# Fitting an antibody to the helical face of an XRE-family regulator

A surface that mixes acids, bases and exposed hydrocarbon poses a difficult chemical problem: a binder must cover the nonpolar patches while compensating the charged groups for the water they lose. Here that surface belonged to a Bacillaceae transcriptional regulator with an XRE-family helix-turn-helix domain, and the binder was an antibody Fv.

Target sequence: MKPNPQLLFELGNQFKRHRIHQGATQKKIADKANIEVSYLSDIERGLKNPTYDVLVRISRALGTTFFTISKAVEDEVFHNDKRK

Starting design: VH: QVQLTESGPGLVAPSQSLSITCTVSGFSRTIYYVHWVRQPPGKGLEWLVVIEFGGKEYYNSALKSRLSISKDNSKSQVFLKMNSLQTDDTAMYYCARRLSMQYWGQGTTLTVSS VL: DIELTQSPATLSVTPGDSVSLSCRASQSIFYFLHWYQQKSHESPRLLIKYATNSLSGIPSRFSGSGSGTDFTLSINSVETEDFGMYFCQQDVPFTYTFGGGTKLEIK

Backbone model:
């Protein structure tokens, strides 16, 4: 099964939103999460499908949980009732 | 199917307080991002406040001293309270769901008049 | 706070015309810009999220473009049901701001 592009895009958006909110650079967050800056950049752009461990480390580096992140992602991507 | 319904008092005197309720249906009991937005007659939209899944609240800075938001997940309800109402608080009040506000209620009118 | 300036305030057109509505942010909001339509006596309707992503069920004549500070909503060949108000909204977290709106009206 191929990665869902909408899921990866919204996941990257959620990470980017939280990082921008606290005024942090990609380098600061990547260092706290013990990952390469370029890897975080790719994740924020929806270009990578990170492992669960990486998702948790990034979330904690952002001062939140992957539980909160994943709920926001699923709410935006999968629970999509149209008004009609 | 996601539906939102606002309910409120309709008419309130100046200096009084507003309490309005947003009931969210067609979704799990857990409340995700719910916004309050108002629209004075003939004017544009003004965002007021959001409450997120984890219970964090973010307020319009100009109105923060007068606003509070809370939720009751067991009833799928979100509550807006606003103090010290004035006539320029007269508006349609909407609740909206999701970060990008995809789902909107029909709105409830508040008139602040003596 | 981030301000959004929409122009023009009013746009008078004949059905079949193609139009562009502008939204300018006071500082970079990246692509965190959404477009809404509001017809008379109705709640707002989300058209475009993240500057360019049309929601399912939105007519293909609507498209969004731009990033950073300058954003455009384009309507190719306006139809009679398109008349109403259009608002842009930013959500650079977690402060949400609407633009003042553009009224699209029949000439």
């Amino acid at each position: 099964m191929k990665p869902n592009p909408q899921l990866l895009f919204e996941l990257g958006n959620q990470f980017k939103r939280h990082r921008i909110h606290q005024g942090a650079t990609q380098k600061k967050i990547a260092d706290k999460a013990n990952i390469e800056v370029s890897y975080l950049s790719d994740i924020e752009r929806g270009l990578k499908n990170p492992t669960y461990d990486v998702l948790v480390r990034i979330s904690r580096a952002l001062g939140t949980t992957f539980f909160t992140i994943s709920k926001a992602v699923e709410d935006e991507v999968f629970h999509n009732d149209k008004r009609k | 199917q996601v539906q939102l319904t606002e309910s409120g008092p309709g008419l309130v005197a100046p200096s009084q307080s507003l309490s309005i309720t947003c009931t969210v249906s067609g979704f799990s009991r857990t409340i995700y991002y719910v916004h309050w937005v108002r629209q004075p007659p003939g004017k544009g939209l003004e965002w007021l406040v959001v409450i997120e899944f984890g219970g964090k609240e973010y307020y319009n800075s100009a109105l923060k001293s007068r606003l509070s938001i809370s939720k009751d997940n067991s009833k799928s309800q979100v509550f807006l309270k606003m103090n010290s109402l004035q006539t320029d608080d007269t508006a349609m009040y909407y609740c909206a769901r999701r970060l990008s506000m995809q789902y909107w209620g029909q709105g409830t009118t508040l008139t602040v008049s003596s | 706070d981030i301000e959004l300036t929409q122009s023009p305030a009013t746009l008078s057109v004949t059905p079949g015309d193609s139009v562009s509505l502008s939204c300018r942010a006071s500082q970079s909001i990246f692509y965190f810009l959404h477009w809404y339509q509001q017809k008379s006596h109705e709640s707002p309707r989300l058209l475009i999220k993240y500057a360019t992503n049309s929601l399912s069920g939105i007519p293909s004549r609507f498209s969004g473009s731009g990033s950073g500070t300058d954003f455009t909503l384009s309507i190719n060949s306006v139809e009679t049901e398109d008349f109403g108000m259009y608002f842009c909204q930013q959500d650079v977290p977690f402060t949400y701001t609407f633009g003042g709106g553009t009224k699209l009206e029949i000439k």

All structures and outcomes here were predicted by computation, and none was verified by experiment. Residues are numbered sequentially along each chain, without an antibody numbering scheme. Each trial was made on and compared with the working design, the best up to that point.

## Light-chain CDR3 and the helix bearing His21

The first trial, light-chain Phe94Leu, replaced a ring that lay against target His18 and His21. Predicted binding was stronger, and the edit was kept. Leucine retained both histidine contacts and also reached target Arg17, suggesting that its branched side chain fitted this stretch of helix better than a flat ring.

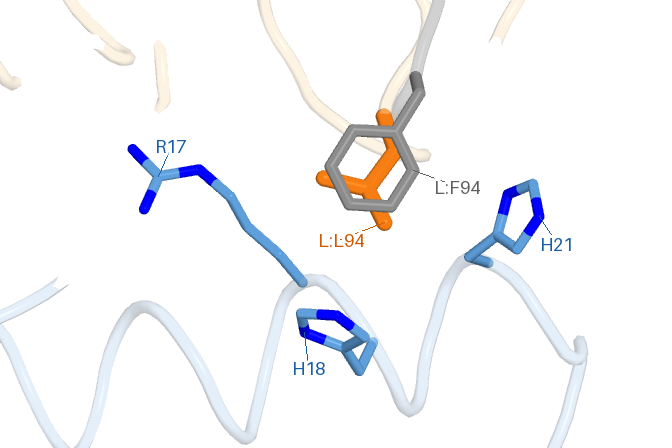
Light-chain Phe94Leu, with the old side chain in gray, the new one in orange, and target Arg17, His18 and His21 in blue. These views use one predicted model apiece and draw its polar contacts as dashes; some don't hold up in repeat predictions, and the text doesn't count them.

Light-chain Pro93Gly removed a proline that touched target Ile20 and His21 and hydrogen-bonded to His21 through its backbone. Computed binding went up, and glycine was carried forward. The packing disappeared, but the hydrogen bond survived, and light-chain Asp91 regained a backbone bond to target Arg17 lost in the preceding trial. Freed from proline's constraint, the loop probably settled more comfortably.

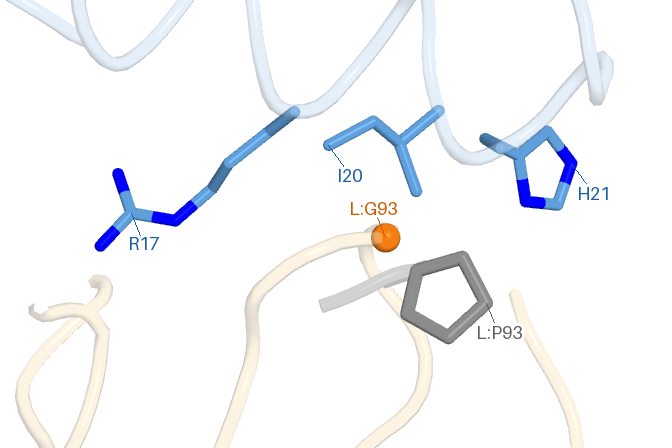
Light-chain Pro93Gly beside target Arg17, Ile20 and His21.

Light-chain Val92Leu lengthened a side chain resting on target Ile20. The variant scored below the working design and was dropped. Leucine still touched only Ile20, so it may have added awkward bulk without finding another partner.

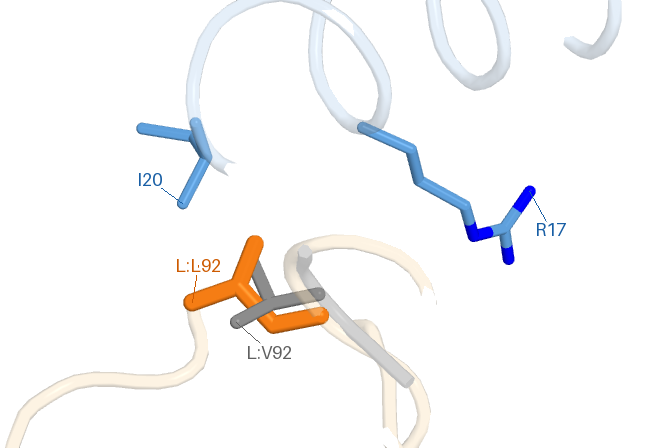
Light-chain Val92Leu with target Arg17 and Ile20.

## Around target Phe9 and Glu10

Heavy-chain Leu99Arg put a charge where leucine had grazed target Gln14, Arg17 and Glu76. Predicted binding hardly changed, and leucine stayed. Arginine formed a salt bridge with target Glu10 but approached the positive Arg17. The binder also shifted, and heavy-chain Arg97 lost its salt bridge to target Asp75. Gains and losses apparently cancelled.

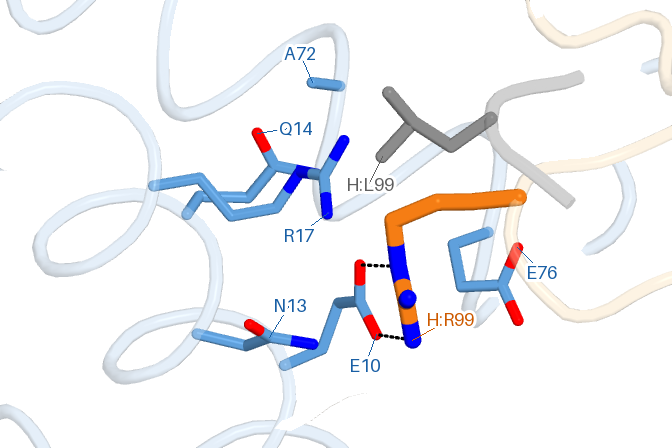
Heavy-chain Leu99Arg among target Glu10, Gln14, Arg17 and Glu76.

Light-chain Asn53Arg replaced a CDR2 residue that only brushed target Phe9. This edit was predicted to stabilize the complex and was adopted. Arginine lay against the aromatic ring, light-chain Lys49 gained a salt bridge to target Glu10, and heavy-chain Leu99 settled onto target Gln14 and Ala72. Arginine's reach and flat, cationic tip probably suited the phenyl ring.

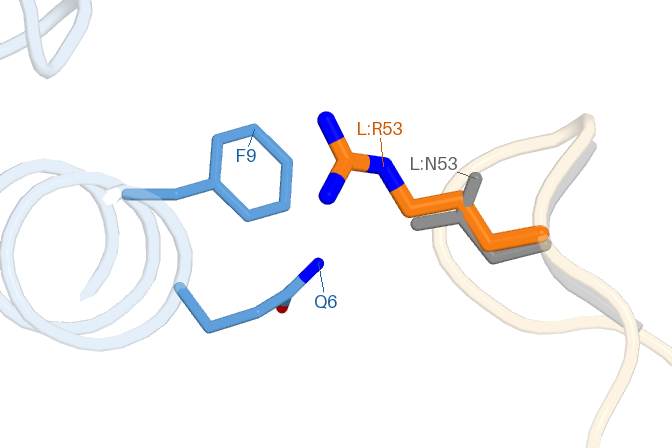
Light-chain Asn53Arg near target Gln6 and Phe9.

## Beside target Ile20

Light-chain Gly93Gln added a side chain where glycine had offered only a backbone hydrogen bond to target His21. The variant scored level with the working design, which kept glycine. Glutamine preserved the bond and restored packing on target Ile20 and His21. The earlier gain therefore seemed to come from removing proline, with no special need for glycine.

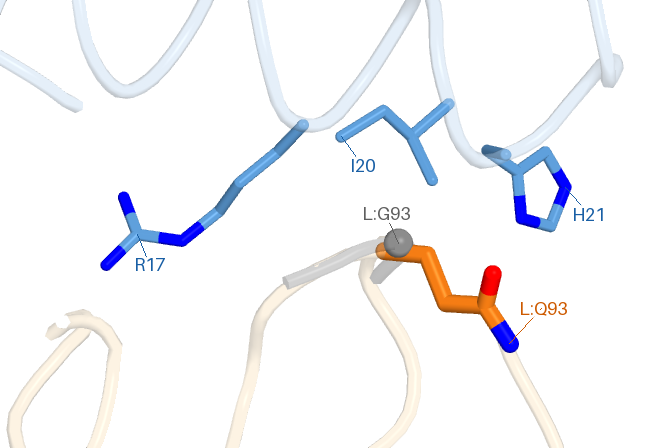
Light-chain Gly93Gln beside target Arg17, Ile20 and His21.

## Heavy-chain CDR3 and the acidic pair

Heavy-chain Arg98Leu removed an arginine that leaned on target Asp75 and hydrogen-bonded to its backbone. Computed binding was essentially unchanged, and the edit was not kept. Leucine touched target Asp75 and His79, while heavy-chain Gln102 and Tyr103 gained hydrogen bonds to target Glu76 and His79, respectively. These may have offset the lost bond.

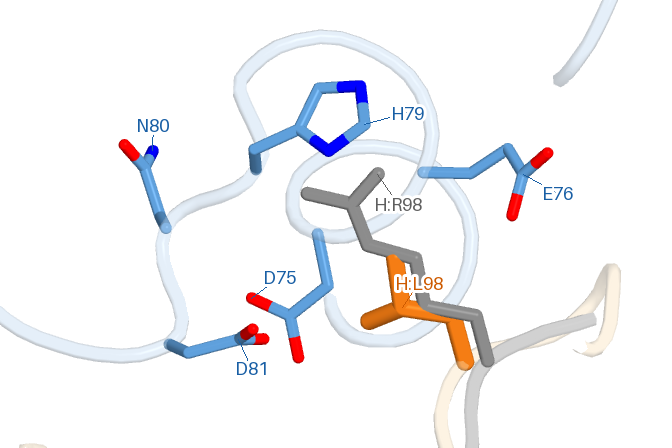
Heavy-chain Arg98Leu with target Asp75, Glu76, His79 and Asn80.

Heavy-chain Ser100Glu replaced a serine that hydrogen-bonded to target Glu76 through both backbone and side chain. Predicted binding was weaker, so serine remained. Glutamate made a salt bridge with target Arg17 but lost both bonds and sat near target Glu10 and Glu76. Those losses and the repulsion between acids likely outweighed the new ion pair.

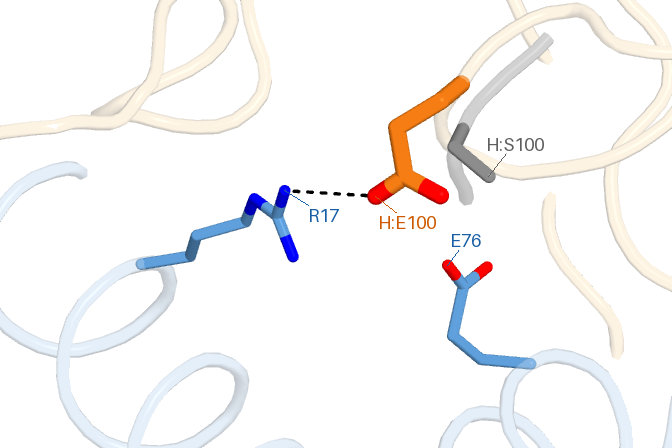
Heavy-chain Ser100Glu near target Arg17 and Glu76.

## The target helix from Arg17 to His21

Heavy-chain Tyr58Glu exchanged a CDR2 ring lying against target His21 for an acid. Computed binding went down sharply, and tyrosine was retained. Glutamate hydrogen-bonded to the histidine, apparently a poor substitute for aromatic packing. Heavy-chain Leu99 also traded its contacts with target Gln14, Ala72 and Glu76 for packing on Arg17.

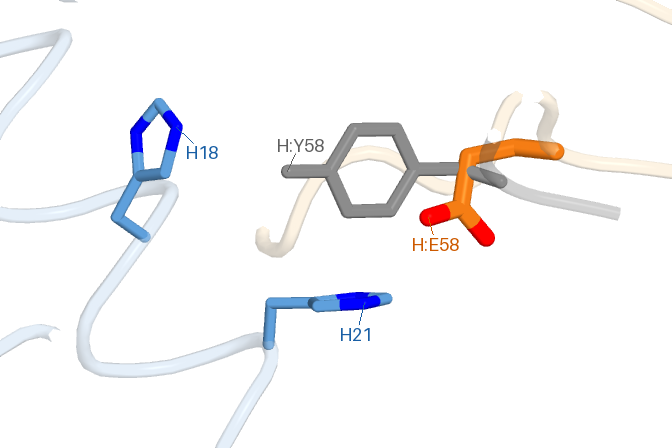
Heavy-chain Tyr58Glu beside target His18 and His21.

Heavy-chain Phe53Tyr was tried together with light-chain Asp91Trp/Leu94His. The phenylalanine had touched target Phe67 and Lys71, the aspartate had formed a salt bridge with target Arg17, and the leucine had covered target Arg17, His18 and His21. The combination scored far below the working design and was discarded. Each new residue kept the same packing partners, but the salt bridge vanished, and light-chain His94 and Tyr96 hydrogen-bonded to Arg17 instead. Lost charge pairing was a plausible cause, although no edit was isolated.

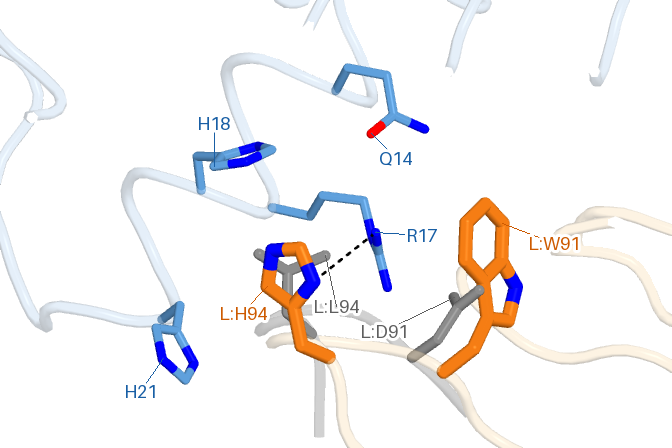
Light-chain Asp91Trp/Leu94His with target Gln14, Arg17, His18 and His21.

Light-chain Leu94Thr, made alone, shortened the side chain spanning target Arg17, His18 and His21. It was predicted to impair binding severely and was rejected. Threonine reached only His21, and heavy-chain CDR3 lost some packing elsewhere. A short, polar residue was probably unable to cover this patch.

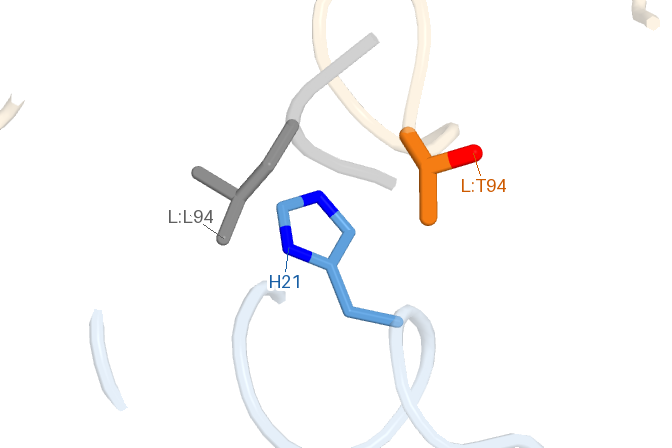
Light-chain Leu94Thr beside target His21, with the old binder laid onto the new pose.

## Where the target's helices meet

Heavy-chain Leu99Ala trimmed a residue that bridged target Gln14, Ala72 and Glu76. The edit was predicted to destabilize the complex and was set aside. Alanine only skimmed Gln14 and Glu76, presumably leaving the space between them underfilled.

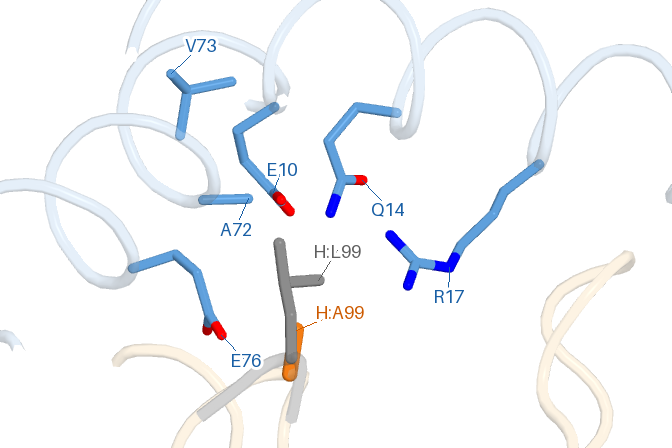
Heavy-chain Leu99Ala among target Gln14, Arg17, Ala72 and Glu76.

Light-chain Phe32Tyr added a hydroxyl to a CDR1 ring lying across target Asn13, Lys16 and Arg17. Predicted binding stayed about the same, and phenylalanine remained. Tyrosine kept that packing and hydrogen-bonded to Asn13, while heavy-chain Arg98 gained a salt bridge to target Asp75. The new polar contacts may only have repaid the cost of displacing water.

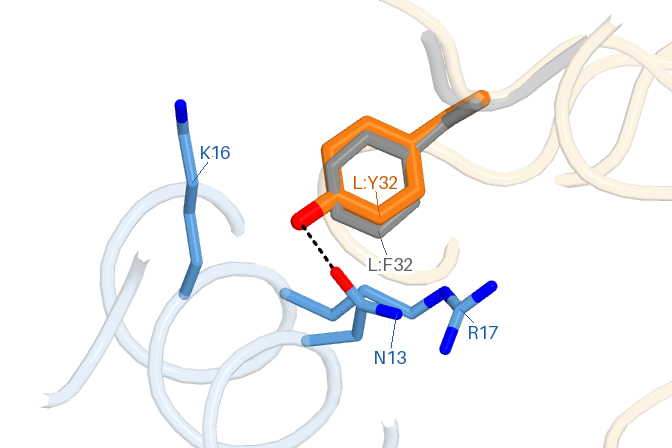
Light-chain Phe32Tyr with target Asn13, Lys16 and Arg17.

Heavy-chain Ser100Asn put an amide in place of the hydroxyl bonded to target Glu76. Computed binding held steady, and serine was retained. Asparagine lost the backbone bond but touched Glu76 and hydrogen-bonded to it through its side chain, suggesting that either neutral donor could serve. The salt bridge from light-chain Lys49 to target Glu10 disappeared without evident net cost.

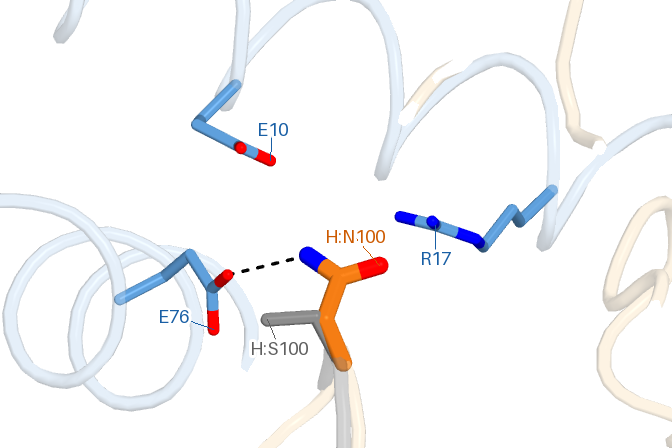
Heavy-chain Ser100Asn near target Glu10, Arg17 and Glu76.

Light-chain Phe32Gln replaced the ring over target Asn13, Lys16 and Arg17 with a flexible amide. Predicted binding was much weaker, and the edit was dropped. Glutamine made only glancing contact with Asn13 and Arg17. Since tyrosine had been tolerated, the position seemed to need a broad ring against the hydrocarbon stems of these polar residues.

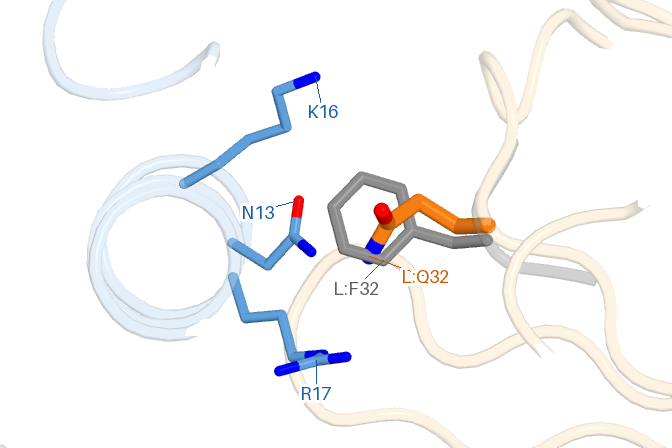
Light-chain Phe32Gln with target Asn13, Lys16 and Arg17.

## The CDR1 loops and heavy-chain CDR3

Heavy-chain Tyr32Ser/Leu99Ile was combined with light-chain Tyr31Ser. Heavy-chain Tyr32 had touched target Lys71 and Asp75, and Leu99 had touched target Gln14, Ala72 and Glu76. Light-chain Tyr31 had rested on target Phe9 and Asn13, hydrogen-bonding to the latter. The set was predicted to improve binding, and all three edits entered the working design.

Isoleucine kept leucine's partners and added a backbone hydrogen bond to target Glu76. Heavy-chain Ser32 touched only target Lys71, and light-chain Ser31 had no lasting contact. Better seating of heavy-chain CDR3 was possible, but the contacts did not readily explain the gain, and no single edit could be credited.

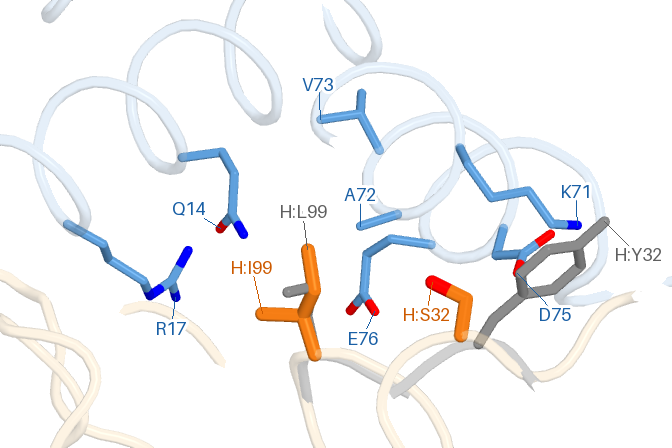
Heavy-chain Tyr32Ser/Leu99Ile among target Gln14, Lys71, Ala72, Asp75 and Glu76.

Heavy-chain Ser32Val/Arg98Phe/Ser100Pro replaced the serine touching target Lys71, the arginine now hydrogen-bonded to target Asp75 and Asn80, and the serine bonded to target Glu76. Computed binding went down steeply, and the set was discarded. Valine extended its packing to target Ala72 and Asp75, phenylalanine touched Asp75 and His79 without hydrogen bonds, and proline scarcely met Glu76. Heavy-chain Ile99 also lost its bond to Glu76. Removing donors from this acidic patch was a likely cause, though the edits' shares could not be separated.

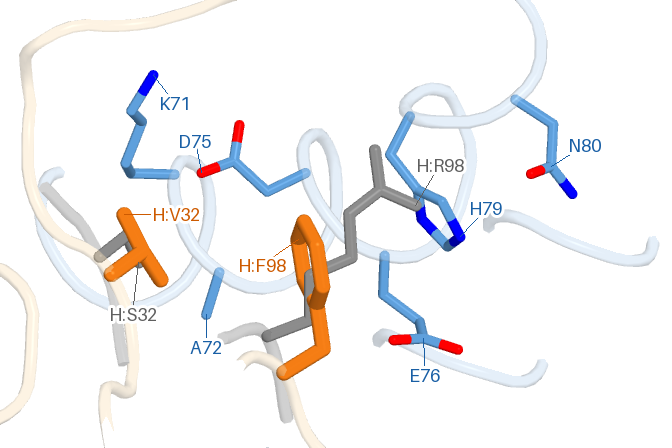
Heavy-chain Ser32Val/Arg98Phe with target Lys71, Ala72, Asp75, His79 and Asn80.

## The interface as a whole

The best design carried heavy-chain Tyr32Ser/Leu99Ile and light-chain Tyr31Ser/Asn53Arg/Pro93Gly/Phe94Leu. Its predicted binding was far stronger than that of the starting design, and its interface was modelled with confidence.

Final design: VH: QVQLTESGPGLVAPSQSLSITCTVSGFSRTISYVHWVRQPPGKGLEWLVVIEFGGKEYYNSALKSRLSISKDNSKSQVFLKMNSLQTDDTAMYYCARRISMQYWGQGTTLTVSS VL: DIELTQSPATLSVTPGDSVSLSCRASQSIFSFLHWYQQKSHESPRLLIKYATRSLSGIPSRFSGSGSGTDFTLSINSVETEDFGMYFCQQDVGLTYTFGGGTKLEIK

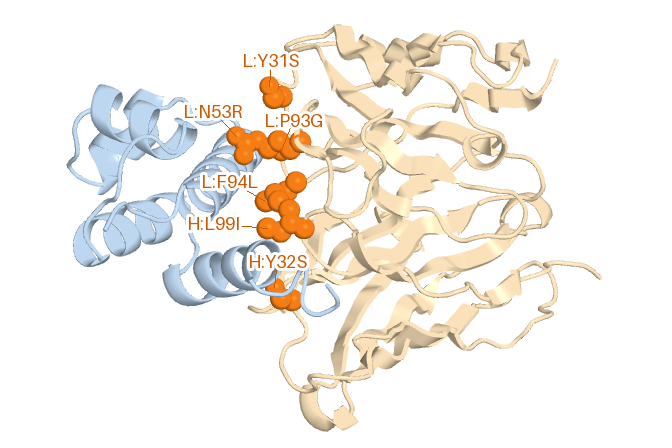
The whole final complex, with the target in pale blue, the binder in pale orange and side chains that differ from the start as orange spheres.

The predictions favored close packing along the target helix from Phe9 to His21. That meant light-chain Arg53 against Phe9, an aromatic ring at light-chain position 32 over Asn13, Lys16 and Arg17, light-chain Leu94 across Arg17, His18 and His21, and heavy-chain Tyr58 on His21. Light-chain Asp91 supplied a countercharge for target Arg17, although it was never edited alone. Glycine or glutamine was preferred to proline at light-chain position 93, and valine to leucine at position 92.

Toward target Ala72, Asp75 and Glu76, the predictions favored a substantial side chain such as leucine or isoleucine at heavy-chain position 99 and a small, neutral hydrogen-bond donor at position 100, while position 98 accepted arginine or leucine. They argued against placing an acid beside target Glu76 or cutting heavy-chain position 99 back to alanine. Among single edits, the largest predicted losses came from trading the packing residues at light-chain positions 32 and 94 or heavy-chain position 58 for smaller, polar ones.